# Reading substitutions in a minibinder against an IS110 transposase

The starting design is a 64-residue, three-helix minibinder. It lays its first two helices against a site, made mostly of strands, on an IS110 family transposase from Gammaproteobacteria.

Target sequence, possibly one domain of the protein: MSPVVGIDVAKRSFDLAIDLANSKYRTKAKLPNDPKGFQILQTWLQTHAQADSWIVMEATGTYHEALAEFVYGLGYRVCVLNRRRWRCMHAAS

Starting design: MHLSPSQEKTILSLYSEVKSKAEKKGSKKGKREFIKWLINAVKDLASGNLSQLKKDVKKILKAI

Predicted structure:
């Protein structure tokens, strides 16, 4: 199973985690929720994730939308959820 | 991945439970455990293992 990335999105920042072996996780905290933080995320994903990794985040008002669009545009598999829906999507490539 | 209506109802119920407990904790630990649950939930759903999904919730609820 390819690693899965979890993202906790807030208004001005987001935190990352990716699963490792033996129930361990690699984390990175407080990336800015803007294009500068998105570039850091892209490099981090290239280093630690795989092309077929899922990225999952909670819908947080509109704060998650740009980030979700960004990682989806990079070709990653994206799940966004709230208490009413669990939506997962993948661009064919 | 595609979720059946039954799978979606199950995961949303579990999500509500985990989210409620994490919010009561209101700490960095609660946020970390919630992210860990999200990761494990996606892995369990991708493998079709609803039994493991329920076990993951129990483990996370104890850790919060």
């Amino acid at each position: 199973m390819s690693p899965v990335v979890g993202i906790d999105v807030a208004k001005r920042s987001f935190d990352l985690a990716i699963d490792l072996a033996n129930s361990k996780y690699r984390t990175k905290a407080k990336l800015p929720n803007d294009p500068k933080g998105f570039q850091i995320l892209q490099t981090w994903l290239q280093t630690h994730a795989q092309a077929d990794s899922w990225i999952v985040m909670e819908a947080t008002g509109t704060y998650h939308e740009a980030l979700a669009e960004f990682v989806y545009g990079l070709g990653y598999r994206v799940c966004v959820l709230n208490r009413r829906r669990w939506r997962c999507m993948h661009a064919a490539s | 991945m595609h979720l059946s209506p039954s799978q979606e109802k199950t995961i949303l119920s579990l999500y509500s439970e985990v989210k409620s407990k994490a919010e009561k904790k209101g700490s960095k630990k609660g946020k970390r455990e919630f992210i860990k649950w999200l990761i494990n939930a996606v892995k369990d759903l991708a493998s079709g293992n609803l039994s493991q999904l329920k076990k993951d919730v129990k483990k996370i609820l104890k850790a919060i």

On binder helix 2, Ile35, Leu38, Ile39 and Val42 cover a surface that includes target Val4, Gly6, Val56 and Trp86. Helix 1 meets target Glu58 and the stretch from Leu81 to Trp86. Every structure and outcome here comes from computational prediction, with nothing measured in the laboratory. Each design is compared with the parent sequence, meaning the best so far.

## F34Y

Problem: What does adding a hydroxyl to binder Phe34, on helix 2, do?

Solution: F34Y is predicted to be deleterious. Phe34 rests against target Glu58, whereas tyrosine only grazes target Glu58 and Leu81. The hydroxyl may keep the ring from settling.

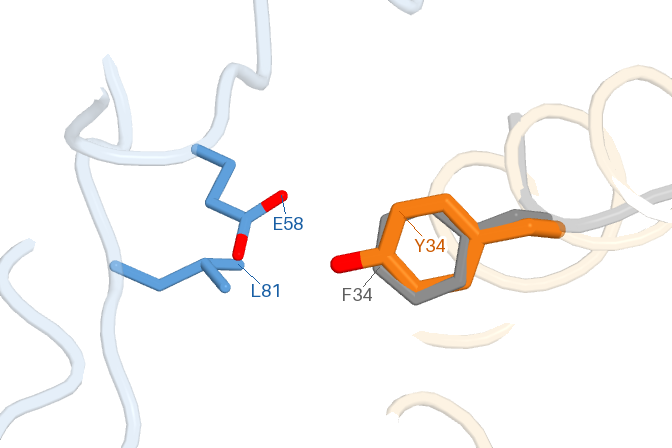
F34Y beside target Glu58 and Leu81, with the old side chain gray, the new one orange and target residues blue. In every panel, a dashed line is a polar contact in that particular model; the text counts only contacts that most of the models share.

## L12D

Problem: Can aspartate replace binder Leu12 on helix 1?

Solution: Predicted affinity is lower. Leucine lies along target Arg84 and Arg85, while aspartate, despite its complementary charge, scarcely reaches target Arg83 and Arg84. Binder Glu8 also loses its salt bridge to target Arg85 and its hydrogen bond to the Trp86 backbone.

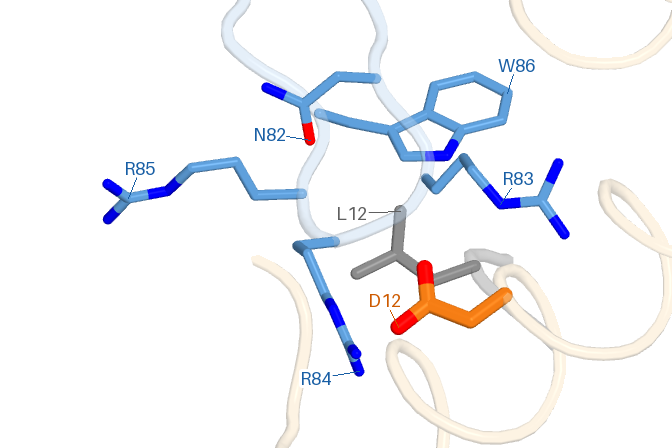
L12D with target Arg83, Arg84 and Arg85.

## Q7T

Problem: What happens when binder Gln7, on helix 1, becomes threonine?

Solution: The result is a large predicted gain, and Q7T enters the parent sequence. Neither residue touches the target steadily, so contacts do not explain it.

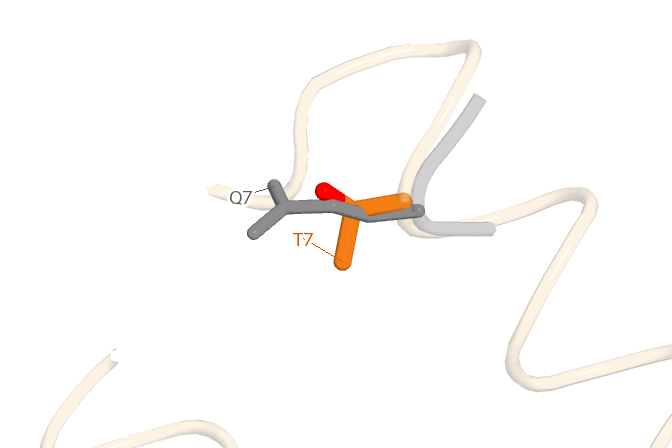
Q7T, with no target residue close enough to draw.

## K31A, K36I and I39E

Problem: How does helix 2 respond to losing two lysines and exchanging isoleucine for glutamate?

Solution: This design comes out far behind in the prediction. In the parent, Lys31 pairs with target Asp8, Lys36 leans on target Tyr25, and Ile39 covers a patch around target Val4 and Ala17. The variant cannot be placed reliably on the target. Burying a charge at position 39 is a plausible cause, but that substitution is not isolated.

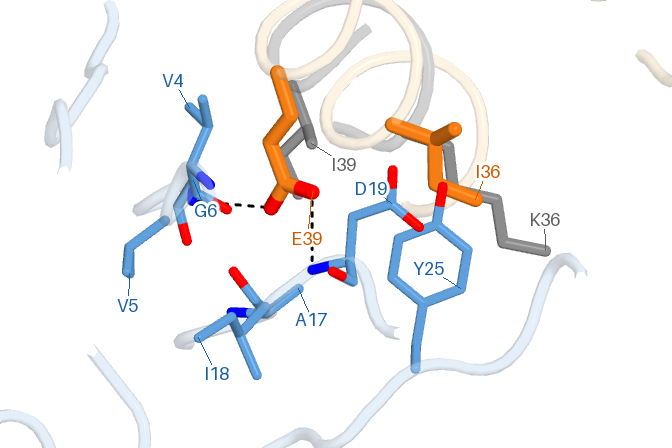
I39E and K36I with target Val4, Ala17, Asp19 and Tyr25.

## L12Q

Problem: How does uncharged, polar glutamine fare at binder position 12?

Solution: L12Q is a predicted loss. Glutamine touches target Arg84 and hydrogen-bonds to its backbone, but gives up leucine's contact with target Arg85. Together with L12D, this suggests that the arginines' hydrocarbon stems prefer a nonpolar neighbor.

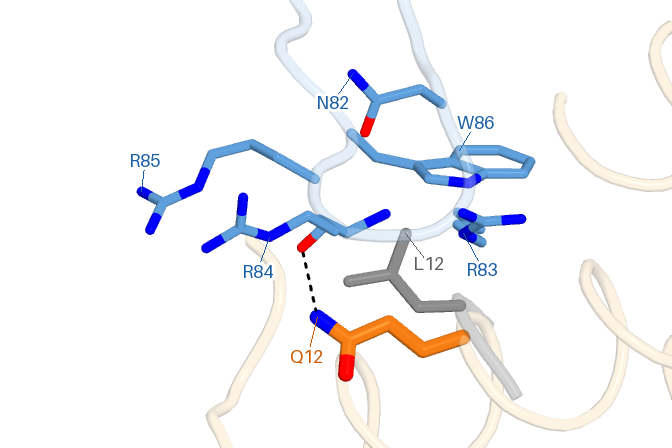
L12Q with target Arg84, Arg85 and Trp86.

## Y15K

Problem: What follows from exchanging binder Tyr15, on helix 1, for lysine?

Solution: The substitution is predicted to be neutral and is not kept. A salt bridge replaces the hydrogen bond to target Glu58, and contact with target Leu81 remains while that with Asn82 and Arg83 goes. These changes may offset one another.

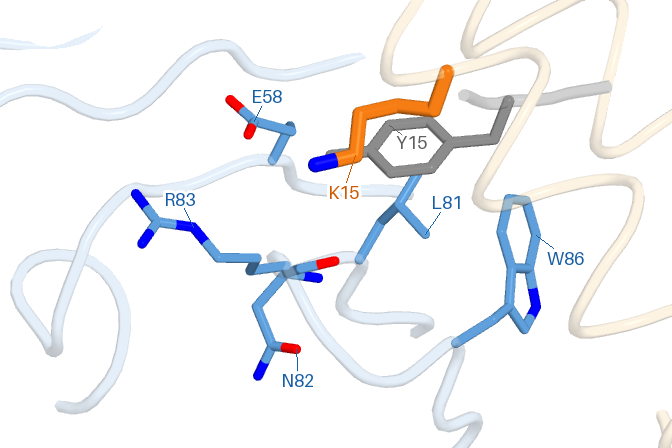
Y15K with target Glu58, Leu81, Asn82 and Arg83.

## I35Y

Problem: What if binder Ile35, on helix 2, becomes tyrosine?

Solution: Predicted affinity is much lower. Tyrosine keeps isoleucine's contacts with target Gly6 and Asp8 and adds hydrogen bonds to target Glu58 and the Ile7 backbone. However, binder Trp37 and Ala41 leave target Trp86, so the bulky ring may displace the helix.

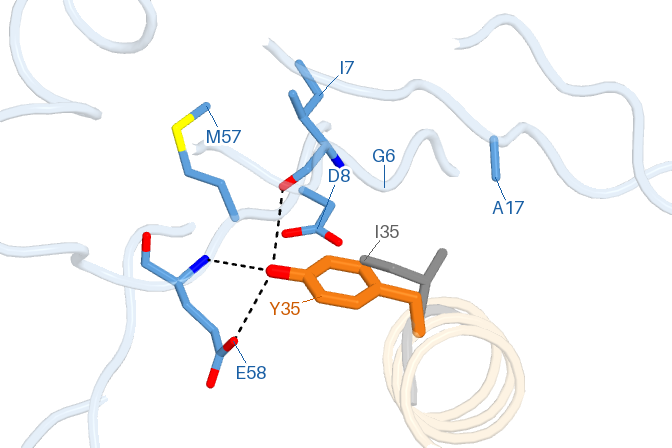
I35Y with target Gly6, Ile7, Asp8 and Glu58.

## Y15D, L38K and A46E

Problem: What do three new charges across helices 1 and 2 do?

Solution: The design comes out level in the prediction, and the parent stays. Binder Asp15 loses tyrosine's hydrogen bond and puts a like charge near target Glu58. Binder residue 38 shifts from target Leu81 and Trp86 to Val56, Met57 and Glu58, while residue 46 still touches target Met1. The lysine may soften the repulsion, though the effects cannot be separated.

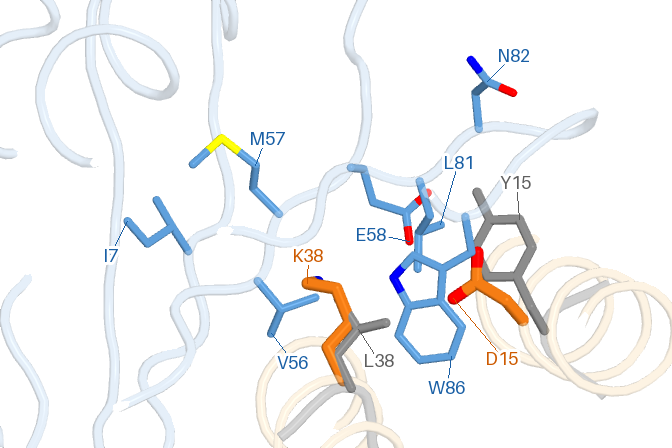
Y15D and L38K with target Val56, Glu58, Leu81 and Trp86.

## I39M

Problem: Does methionine suit binder position 39 on helix 2?

Solution: This design is expected to be a weaker binder. Methionine retains isoleucine's partners and adds target Val5 and Ile18, but binder Asn40 loses its hydrogen bond to target Tyr25. A compact, branched side chain probably fits these strands better.

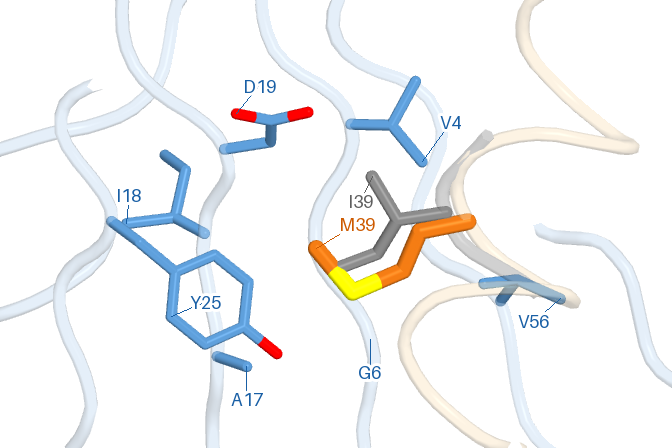
I39M with target Val4, Ala17, Ile18 and Tyr25.

## M1Y

Problem: What does tyrosine do in place of Met1 in the binder's opening loop?

Solution: M1Y brings a large predicted loss. Methionine touches target Trp54 and Cys88, whereas tyrosine keeps only Trp54. A flexible chain may reach where a rigid ring cannot.

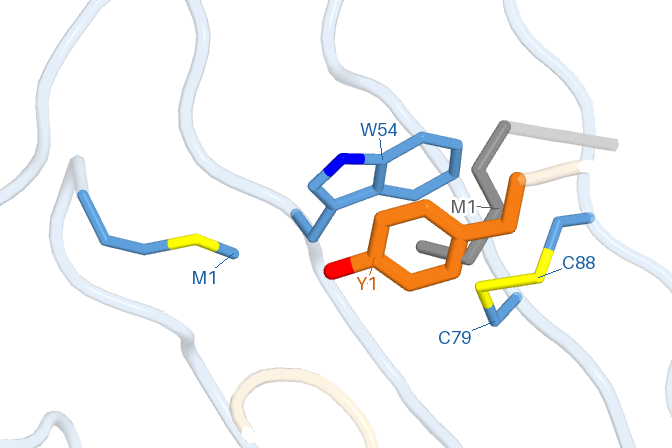
M1Y with target Trp54, Cys79 and Cys88.

## F34R

Problem: How does positively charged arginine compare with binder Phe34?

Solution: It is predicted to be strongly deleterious. Arginine forms a salt bridge with target Asp8 but abandons target Glu58, and binder Tyr15 loses target Asn82 and Arg83. As with F34Y, the plain ring's packing seems hard to replace.

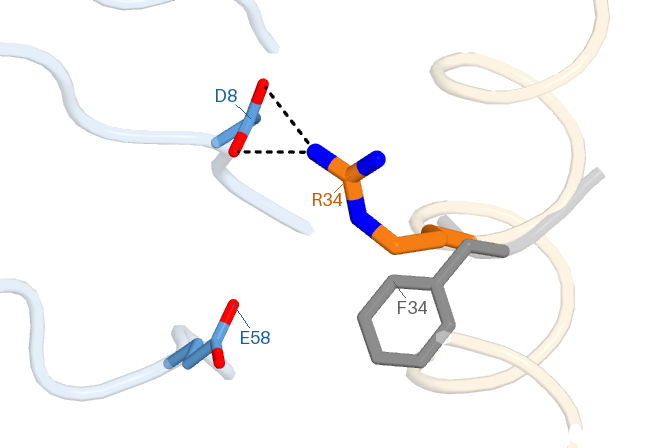
F34R with target Asp8 and Glu58.

## V57T

Problem: Does it matter if binder Val57, on helix 3, becomes the similarly shaped but polar threonine?

Solution: V57T is predicted to be beneficial and joins Q7T in the parent sequence. Neither residue has a lasting target contact, and binder Leu38 loses touch with target Trp86, which leaves the gain unexplained.

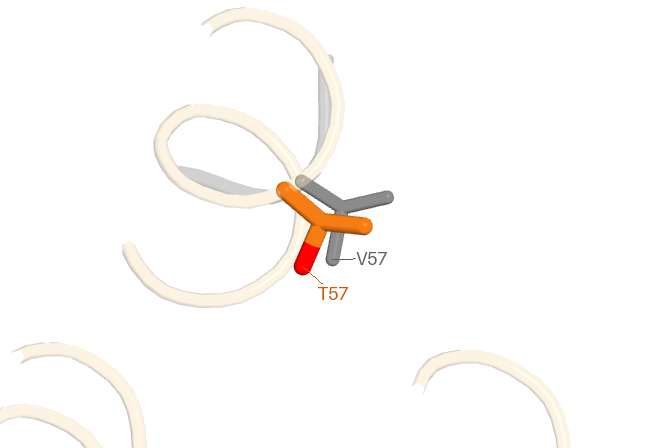
V57T, with no target residue within drawing range.

## E23Q, N40Y and V42I

Problem: What comes of removing a charge on helix 1 while enlarging two residues on helix 2?

Solution: The design falls behind in the prediction. Binder Gln23 drops glutamate's faint contact with target Arg83, and Tyr40 merely brushes target Tyr25, where asparagine makes a hydrogen bond. Binder Ile42 adds target Cys79 to valine's partners. No single substitution can be blamed.

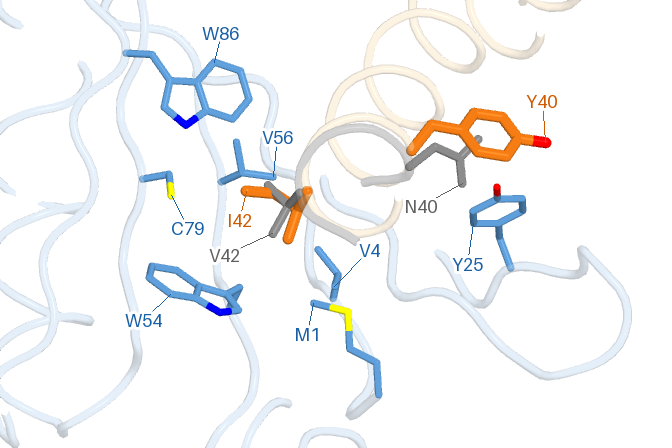
V42I and N40Y with target Tyr25, Trp54, Cys79 and Trp86.

## W37L

Problem: Can leucine stand in for binder Trp37 on helix 2?

Solution: Predicted affinity is lower. Tryptophan rests on target Trp86, which the smaller leucine apparently cannot reach. The salt bridge from binder Glu8 to target Arg85 also disappears.

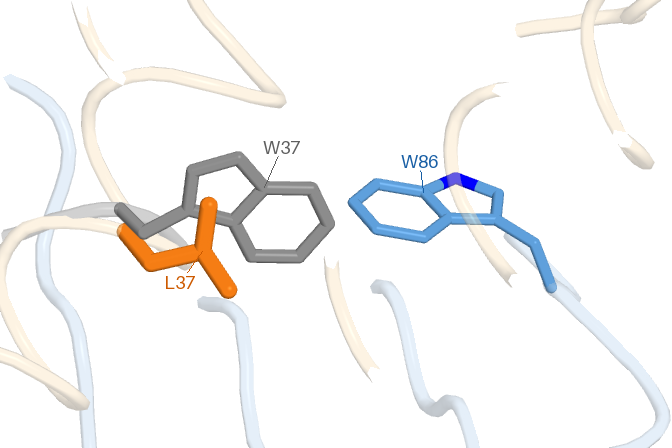
W37L with target Trp86.

## I11V, R32Y and S51K

Problem: How does a design with one substitution in each helix fare?

Solution: It comes out ahead in the prediction and becomes the parent sequence. Binder Val11 keeps isoleucine's contact with target Trp86, and position 51 stays off the target. Binder Tyr32 meets target Thr27, where arginine has no steady partner, and binder Lys31 gains a salt bridge to target Asp15. The wider interface may help, but credit belongs to the set.

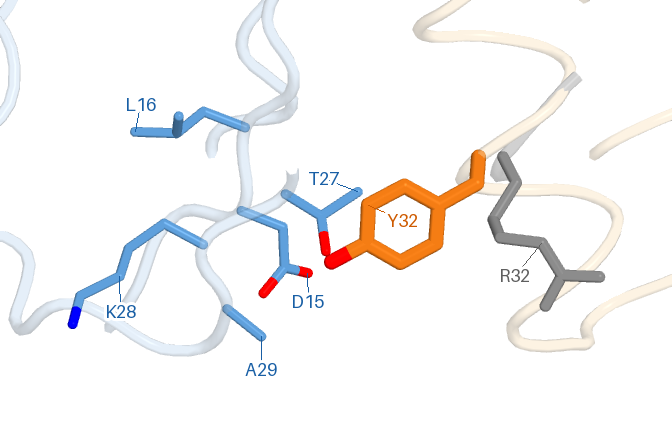
R32Y with target Asp15, Thr27 and Lys28.

## S47T

Problem: What does an extra methyl group do at binder Ser47 on helix 2?

Solution: S47T is predicted to be neutral and is not carried forward. Neither side chain engages the target steadily.

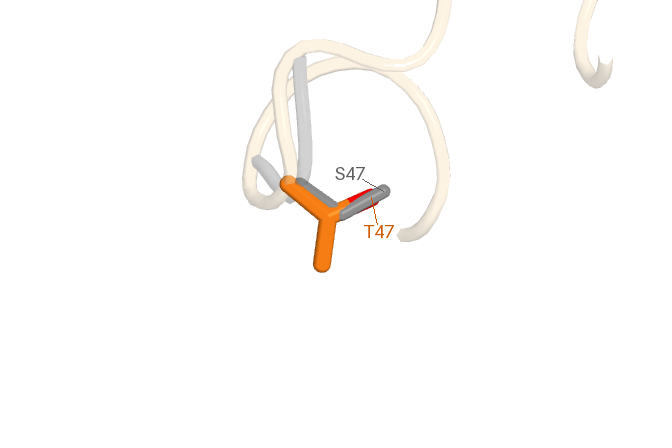
S47T, with no target residue near enough to show.

## L38F

Problem: How does an aromatic ring compare with binder Leu38 on helix 2?

Solution: L38F is a predicted loss. Phenylalanine keeps leucine's contacts with target Val56 and Leu81 and adds Glu58. Contacts alone do not explain this, though the rigid ring may crowd the site.

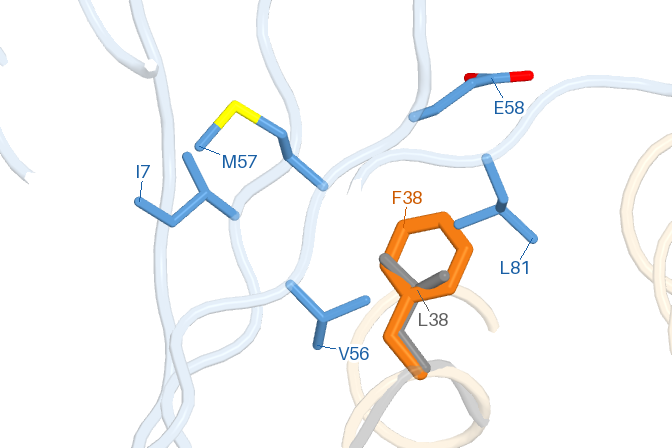
L38F with target Val56, Glu58 and Leu81.

## What the target asks of a binder

The best design carries Q7T, I11V, R32Y, S51K and V57T, and is expected to be a much stronger binder than the start.

Final sequence: MHLSPSTEKTVLSLYSEVKSKAEKKGSKKGKYEFIKWLINAVKDLASGNLKQLKKDTKKILKAI

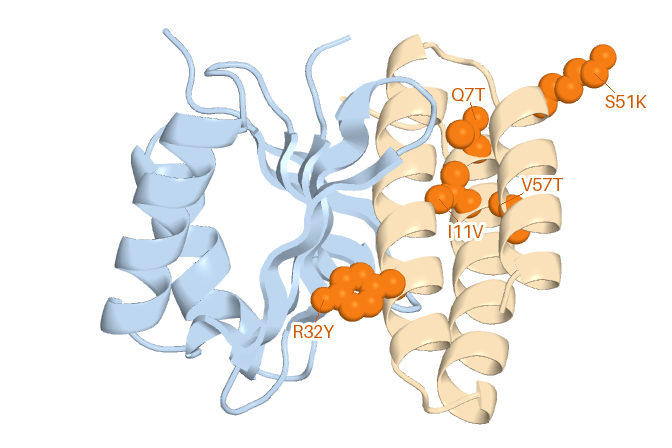
The final complex, with the target pale blue, the binder pale orange and side chains that differ from the start as orange spheres.

The predictions favor a nonpolar face on binder helix 2, with phenylalanine at 34, isoleucine at 35 and 39, and tryptophan at 37, alongside Leu38 and Val42. They also favor binder Met1 against target Trp54 and Cys88, and binder Leu12 along the target's arginines. Binder position 15 accepts tyrosine or lysine beside target Glu58, and position 38 tolerates lysine in one combination. Threonines at binder positions 7 and 57 are favored without steady target contact, and Val11, Tyr32 and Lys51 are favored as a group.

The predictions disfavor polar residues at binder position 12, aromatic rings at 1, 35 and 38, and tyrosine or arginine at 34. In these models, a new hydrogen bond or salt bridge often fails to make up for lost packing.